The starting design is a helical minibinder of 64 residues, modelled against a DUF6036 domain-containing protein from Pseudomonadota. It rests on the target mainly through its first and fourth helices.

Target sequence: MNREQLHALLGKAKARIAHAEFVIVGSLAILGAVKQPPNTMVTSIDVDAFLKNDPKRTGELAEALGQGSAFEDEFGYYLDPVSPNLPSFPEGWRGRLTLLDFGDVKAFFVDPNDVAVSKYIRGEDRDLRWLRAGLQAGLLDMTIIEHRIASAPALDGELDAARKRMARHKKRLKLA

Starting design: MTKKEAIIKARRVLQKAKRPPYNFYDDLYEALGEEYMIELGLKERPTKKDLNKVMDFLDELAEE

Folding the sequences together gives this model.
């Protein structure tokens, strides 16, 4: 996915609800950091997002723009409403958003290193591929990720597992 | 299991449930326990739309 596709979706969302400011989380948050990220970082067709000023109303968009909607049938991607609390973001993440102003709508992207914290905690194969691509491209900073992960919401053992994944990436990518 | 741990565990269930098939009822029941599942009122074969209801429930529960 790219910034033009994201803009088209958010424009449709604004037309249906009295909100023009969206927070982008998950894999596609990388579009806030760079216009053309590695393709492996933008293969997702689900746009994880919430309304910045009224997150609980984001689910109202699901029928028109979500999975199984006419929008997905026509365009092949969709809005995936998420709670701001669903991802395991480290403290301070709300103060690190990057704004992309499309004119008619505003997209606020979660910092790639905060997304990386959440993905190391989840640790699915798809997450690990995204993380590796971001580190290789210089879009993620392992030192920052290591400092932030301690404050993320996690169950016992999840931080230890995440840190093992991080250590394996450091070794494979010859990071310090 | 504390309330905080139950909420985090339930959120892990929801993260996985974003992909078909939608078989999250039993995993959510195990995370939250009977009392919260009764309060939530979720039917045994939940749909994709039920994910938003559960996310909202967990957010409200965390605020208590």

On the binder's first helix, Ile8 lies against the target loop from Pro153 to Leu155, and Arg12 reaches target Ser88, Pro153 and Glu158. Binder Arg11, Leu14 and Gln15 gather around target Leu86. From the fourth helix, binder Met55 and Asp59 meet the same loop between target Val82 and Asn85.

The structures and every effect on binding described here come from computer prediction, not from experiment. Each mutant is compared with the parent, the best design up to that point. Mutations are always in the binder, and target residues are marked as such.

## Mutant 1

What happens when Lys16 changes to Arg and Lys49 to Pro?

Result: The mutant is predicted to bind more weakly. Neither lysine has a lasting target contact, and Arg16 only grazes target Glu124. Proline cannot donate a backbone hydrogen bond, so it may unsettle the fourth helix.

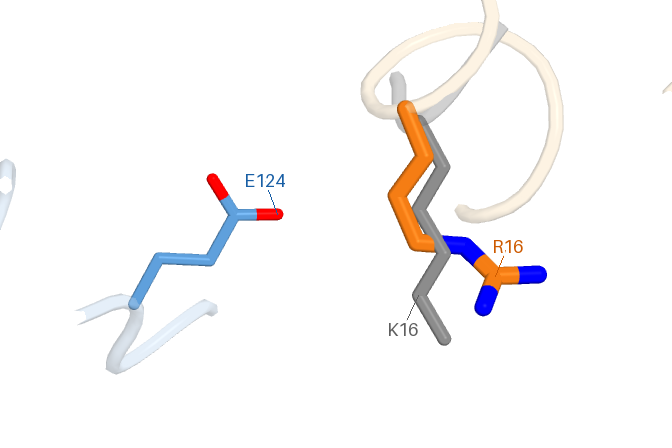
Lys16 to Arg beside target Glu124, with the old side chain gray, the new one orange and target residues blue. Dashes in these pictures mark polar contacts in a single prediction; the text counts only contacts that most of the models share.

## Mutant 2

How does the design respond to Met55 to Phe with Asp59 to Lys?

Result: The pair is predicted to be very harmful, and the model finds no reliable placement for the binder. In the parent, Met55 lies against target Val82 and Ser83, while Asp59 hydrogen-bonds to target Ser83 and Asn85. A rigid ring may fit poorly here, and lysine cannot accept hydrogen bonds as aspartate does.

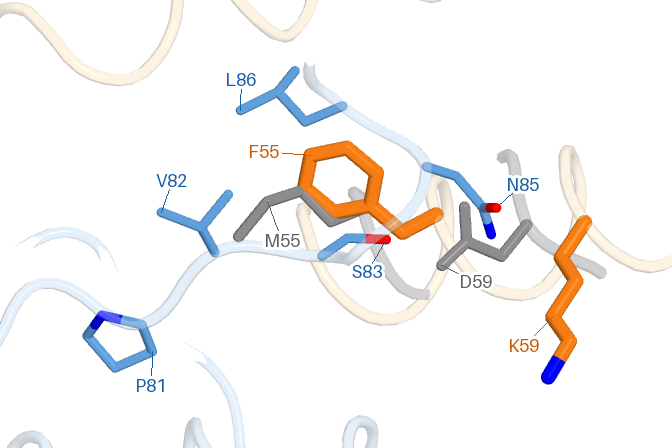
Met55 to Phe and Asp59 to Lys, with target Pro81, Val82, Ser83, Asn85 and Leu86.

## Mutant 3

What follows from Arg12 to Lys and Lys48 to Tyr?

Result: Predicted binding is much weaker. Lys12 keeps the salt bridge to target Glu158 but loses the hydrogen bonds to target Ser88 and the Pro153 backbone, probably because one amine cannot span what arginine's broad tip does. Tyr48 also gives up a hydrogen bond to target Gln67.

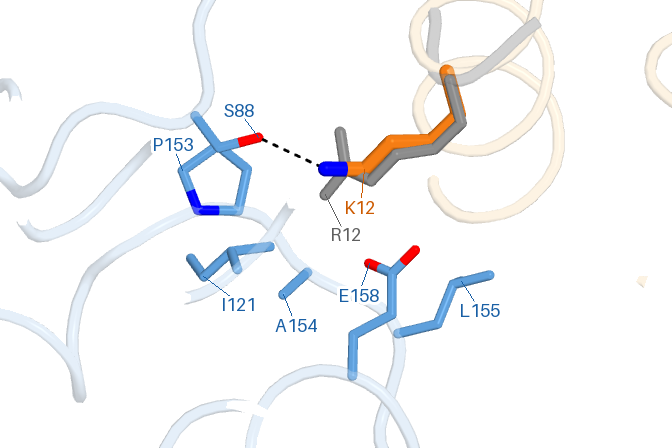
Arg12 to Lys among target Ser88, Pro153 and Glu158.

## Mutant 4

What do Leu14 to Lys and Asn52 to Gly do?

Result: They are predicted to be very harmful, leaving the binder's position uncertain. Leu14 offers target Leu86 a nonpolar neighbor, which the mutation replaces with a charge. Asn52 only brushes target Gly59 and Pro81, but glycine could loosen its helix.

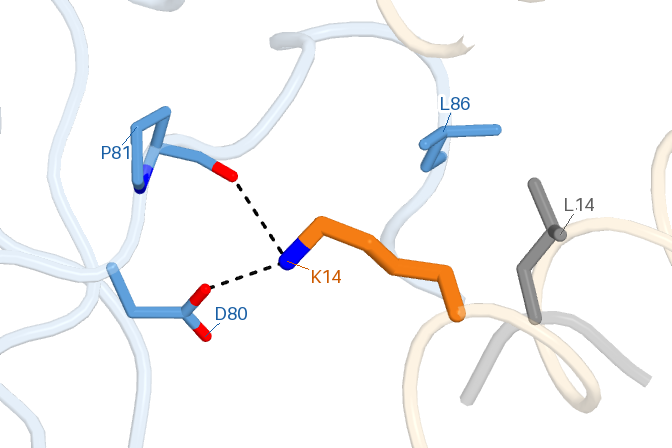
Leu14 to Lys near target Asp80, Pro81 and Leu86.

## Mutant 5

How does Arg12 to Lys fare alongside Lys49 to Arg?

Result: This mutant is predicted to bind more weakly. Lys12 again holds target Glu158 without arginine's hydrogen bonds. Arg49 gains a salt bridge to target Glu63, and binder Gln15 finds target Ser88, yet these additions apparently do not compensate.

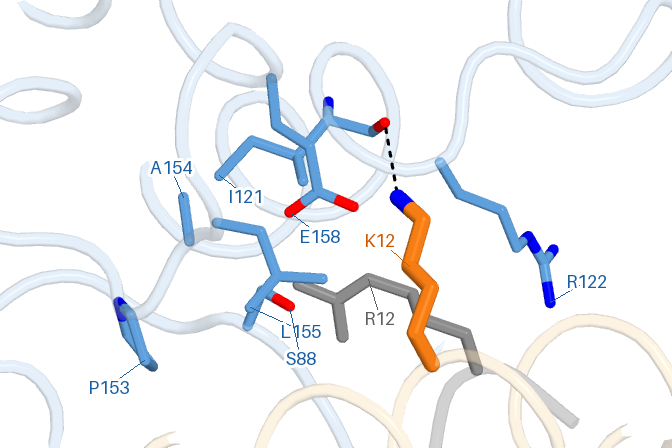
Arg12 to Lys, with target Ser88, Arg122, Pro153 and Glu158.

## Mutant 6

What comes of Lys48 to Tyr with Glu60 to Phe?

Result: The combination is predicted to be harmful. Tyr48 trades a hydrogen bond with target Gln67 for packing against it and a hydrogen bond to target Asp80. Phe60 loses the salt bridge to target Lys56 and gains nothing, which may be the greater cost.

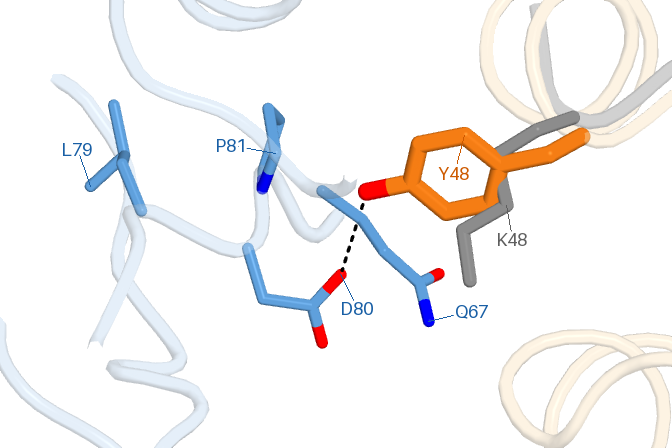
Lys48 to Tyr beside target Gln67 and Asp80.

## Mutant 7

What if Ile8 becomes Ala and Arg12 becomes Lys?

Result: The mutant is predicted to bind far more weakly, with no dependable docking. Alanine offers little of the surface that Ile8 lays against target Pro153, Ala154 and Leu155. The earlier Lys12 mutants still dock, so shrinking position 8 probably adds to the damage.

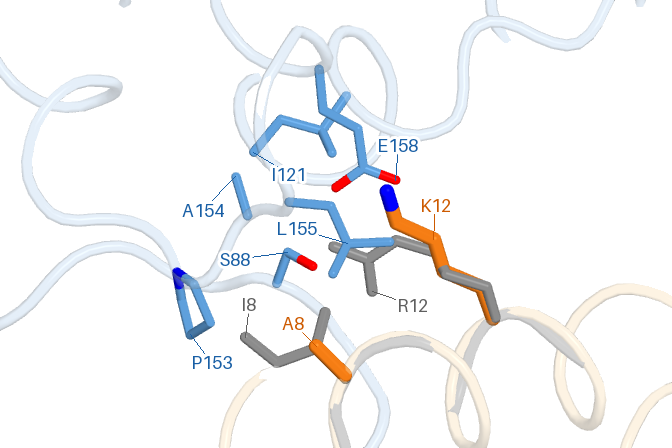
Ile8 to Ala and Arg12 to Lys, laid onto the parent's pose near target Ser88, Pro153, Leu155 and Glu158.

## Mutant 8

Where do Ile8 to Tyr and Lys18 to Asn leave the design?

Result: The pair is predicted to be harmless, with no clear gain. Tyr8 covers the same target loop as isoleucine, suggesting room for a large side chain. Asn18 loses the salt bridge to target Asp80 and the contacts with target Pro81 and Leu86, but binder Lys48 now pairs with that aspartate.

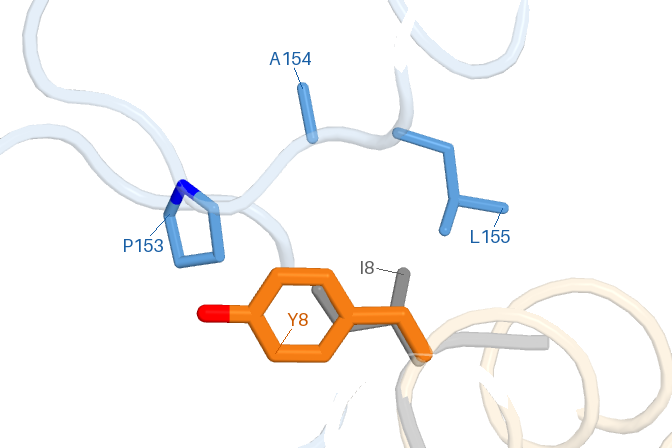
Ile8 to Tyr against target Pro153, Ala154 and Leu155.

## Mutant 9

What is the effect of Arg12 to Tyr with Met55 to Leu?

Result: Predicted binding falls sharply, and the model cannot place the binder with confidence. Tyrosine has no positive charge for target Glu158. Leucine is branched and may follow target Val82 and Ser83 less easily than methionine.

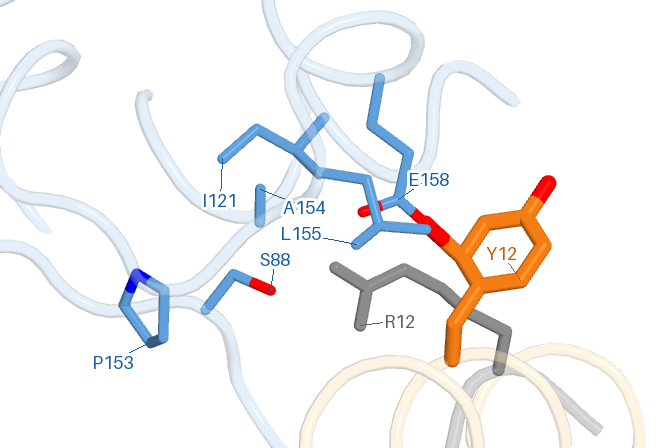
Arg12 to Tyr among target Ser88, Pro153 and Glu158.

## Mutant 10

How do Arg11 to Met and Gln15 to Tyr affect the interface?

Result: They are predicted to be very harmful, and no trustworthy complex emerges. In the parent, Arg11 lies along target Asn85 and Leu86, and Gln15 hydrogen-bonds to the target Leu86 backbone. A bulky ring is unlikely to reproduce that bond, though either mutation could be responsible.

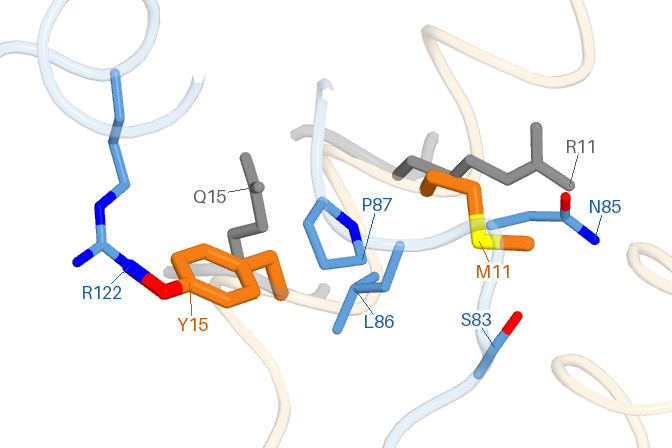
Arg11 to Met and Gln15 to Tyr near target Asn85, Leu86 and Pro87.

## Mutant 11

What happens with Arg11 to Glu and Arg12 to Ile?

Result: The mutant is predicted to bind much more weakly and has no well-defined position. Isoleucine can make neither the hydrogen bonds of Arg12 nor its salt bridge to target Glu158. Glu11 also reverses the charge beside target Asn85 and Leu86.

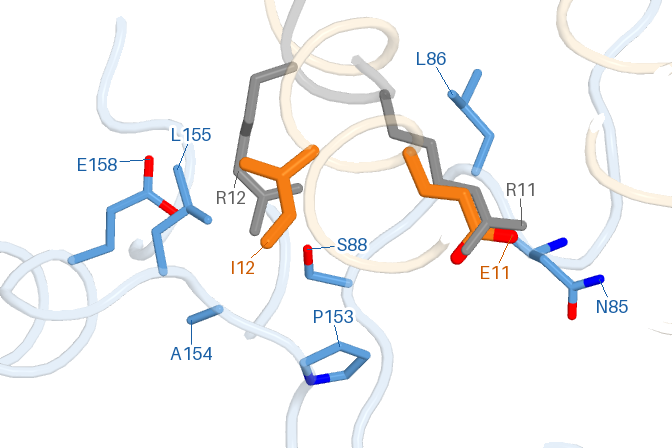
Arg11 to Glu and Arg12 to Ile, with target Asn85, Leu86, Ser88 and Glu158.

## Mutant 12

What follows from Met55 to Gln and Asp56 to Ile?

Result: The mutant is predicted to bind more tightly and becomes the parent. Gln55 keeps methionine's contacts with target Val82 and Ser83 and adds a hydrogen bond to the latter's backbone. Ile56 rests against target Lys56, which aspartate only skims. Glutamine seems to suit an exposed backbone, and isoleucine the carbon stem of lysine, but their contributions cannot be separated.

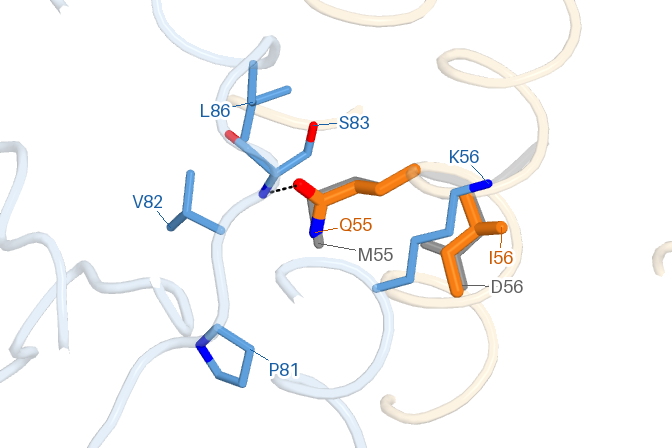
Met55 to Gln and Asp56 to Ile beside target Lys56, Val82 and Ser83.

## Mutant 13

How does this parent take Lys18 to Val and Arg19 to Glu?

Result: The mutations are predicted to be harmless but not helpful, so the parent stays. Val18 gives up salt bridges to target Asp48 and Asp80, while Glu19 removes a positive charge from beside target Arg126. Lost attraction and relieved repulsion may cancel.

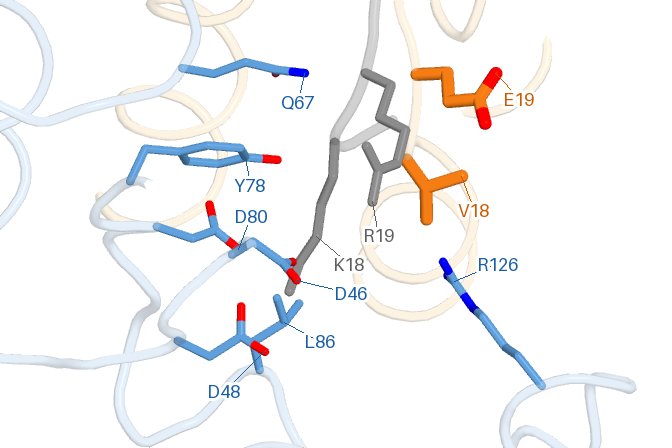
Lys18 to Val and Arg19 to Glu, with target Asp48, Asp80 and Arg126.

## Mutant 14

What do Arg11 to Ser and Glu60 to Arg bring?

Result: Predicted binding is much weaker. Serine is short and hardly reaches target Asn85 and Leu86, while Arg60 cannot form glutamate's salt bridge to target Lys56. Binder Gln55 also loses its hydrogen bond to target Ser83.

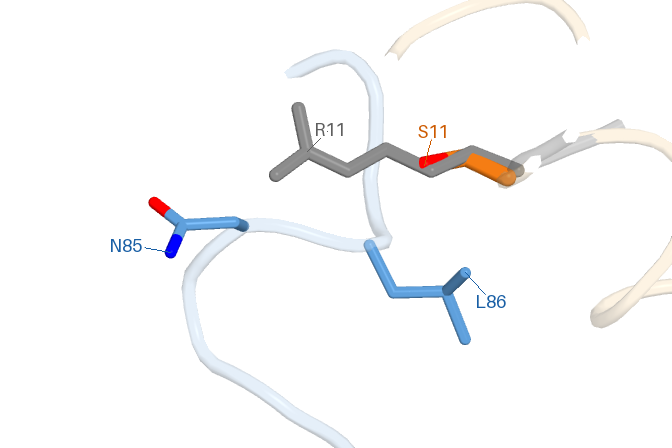
Arg11 to Ser beside target Asn85 and Leu86.

## Mutant 15

What if Asp59 becomes Phe and Glu60 becomes Met?

Result: The exchange is predicted to be harmful. Phe59 spreads over target Pro55, Lys56, Pro84 and Asn85 but loses the hydrogen bonds to target Ser83 and Asn85. Met60 touches target Lys56 without a salt bridge. Extra nonpolar contact seems a poor substitute for these polar pairings.

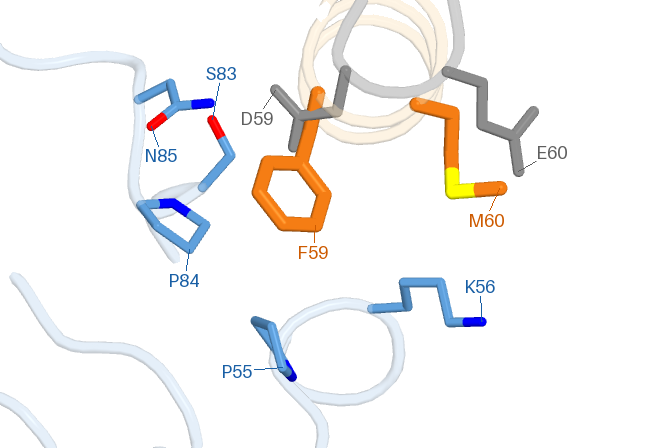
Asp59 to Phe and Glu60 to Met, with target Pro55, Lys56, Ser83, Pro84 and Asn85.

## Mutant 16

What comes of Leu42 to Ile with Ala62 to Gln?

Result: The pair is predicted to be helpful, and both mutations carry forward into a new parent. Position 42 stays clear of the target, Gln62 just reaches target Asn85, and binder Pro20 settles against target Gln67. These small shifts do not clearly explain the gain.

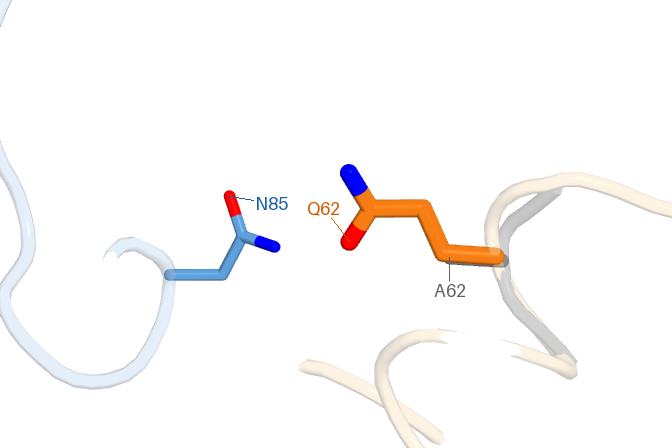
Ala62 to Gln near target Asn85.

## Mutant 17

How do Arg12 to Ala and Gln55 to Ile fare?

Result: This mutant is predicted to bind far more weakly. Ala12 loses arginine's whole polar network, keeping only faint contact with target Glu158. Ile55 loses the hydrogen bond to the target Ser83 backbone and most of glutamine's packing.

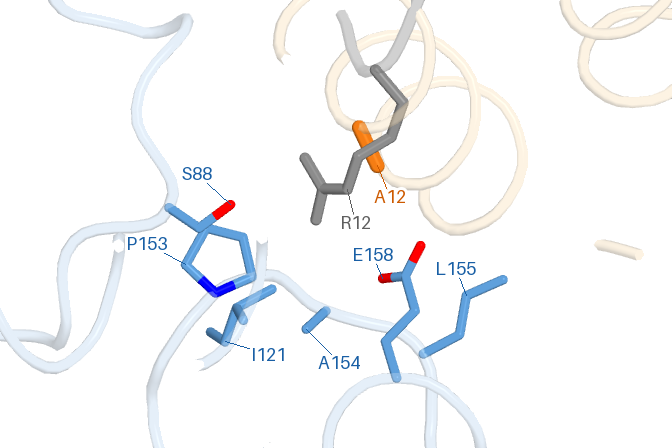
Arg12 to Ala among target Ser88, Pro153 and Glu158.

## Mutant 18

What is the effect of Arg12 to Asn and Leu14 to Tyr?

Result: They are predicted to be very harmful. Tyr14 meets target Leu86 more fully than leucine does in this parent. Asn12 hydrogen-bonds to target Glu158 but lacks the salt bridge and the links to target Ser88 and Pro153, the likelier source of the loss.

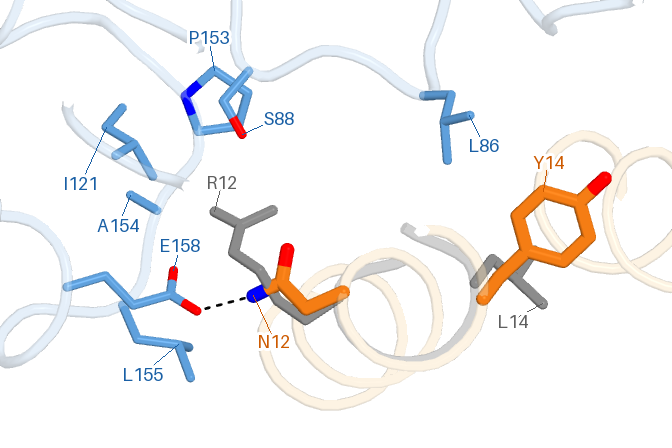
Arg12 to Asn and Leu14 to Tyr, with target Leu86, Ser88, Pro153 and Glu158.

## Mutant 19

What happens when Tyr22 changes to Lys and Asn52 to Leu?

Result: The mutant is predicted to bind more tightly, and both mutations are kept. Lys22 drops tyrosine's light touch on target Gln67. Where Asn52 only grazes target Gly59, Leu52 nestles against target Pro81 and Val82, a nonpolar match that plausibly helps. Binder Lys18 also gains a salt bridge to target Asp46.

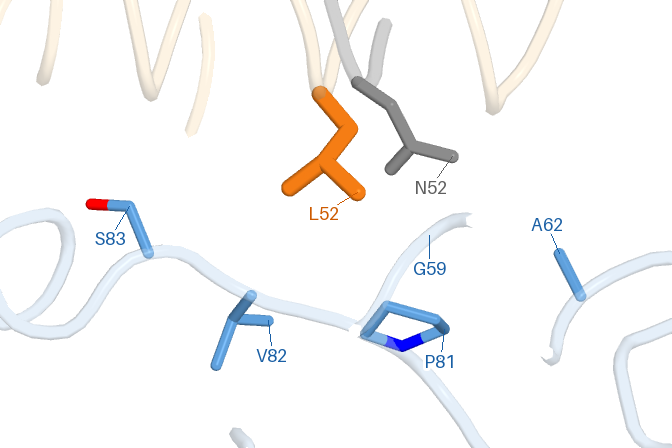
Asn52 to Leu beside target Gly59, Pro81 and Val82.

## What the target wants

Mutant 19 is the best design overall, with a confidently modelled interface and much tighter predicted binding than the start. It carries Tyr22 to Lys, Leu42 to Ile, Asn52 to Leu, Met55 to Gln, Asp56 to Ile and Ala62 to Gln.

Final design: MTKKEAIIKARRVLQKAKRPPKNFYDDLYEALGEEYMIELGIKERPTKKDLLKVQIFLDELQEE

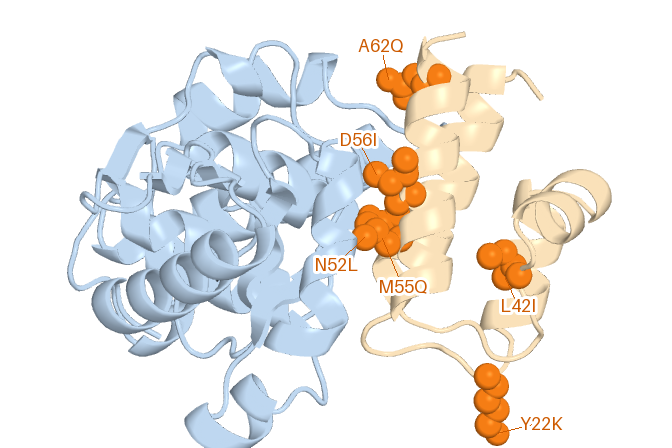
The final complex, with the target pale blue, the binder pale orange and side chains that differ from the start as orange spheres.

Because the mutations come in pairs, lessons about single positions are inferences. On the binder's first helix, the predictions most consistently favor Arg12, which links target Ser88, Pro153 and Glu158. They also favor a large side chain such as Ile or Tyr at position 8, and Arg11, Leu14 and Gln15 around target Leu86. Binder Lys18 pairs with target aspartates but appears replaceable.

On the fourth helix, they favor nonpolar Leu52 against target Pro81 and Val82, and Ile56 against target Lys56. Gln55 and Asp59 supply hydrogen bonds to the target loop at Ser83 and Asn85.

The predictions argue against replacing the binder's Arg11 or Arg12, shrinking position 8, putting Phe, Leu or Ile at position 55, or giving up the acidic side chains at positions 59 and 60.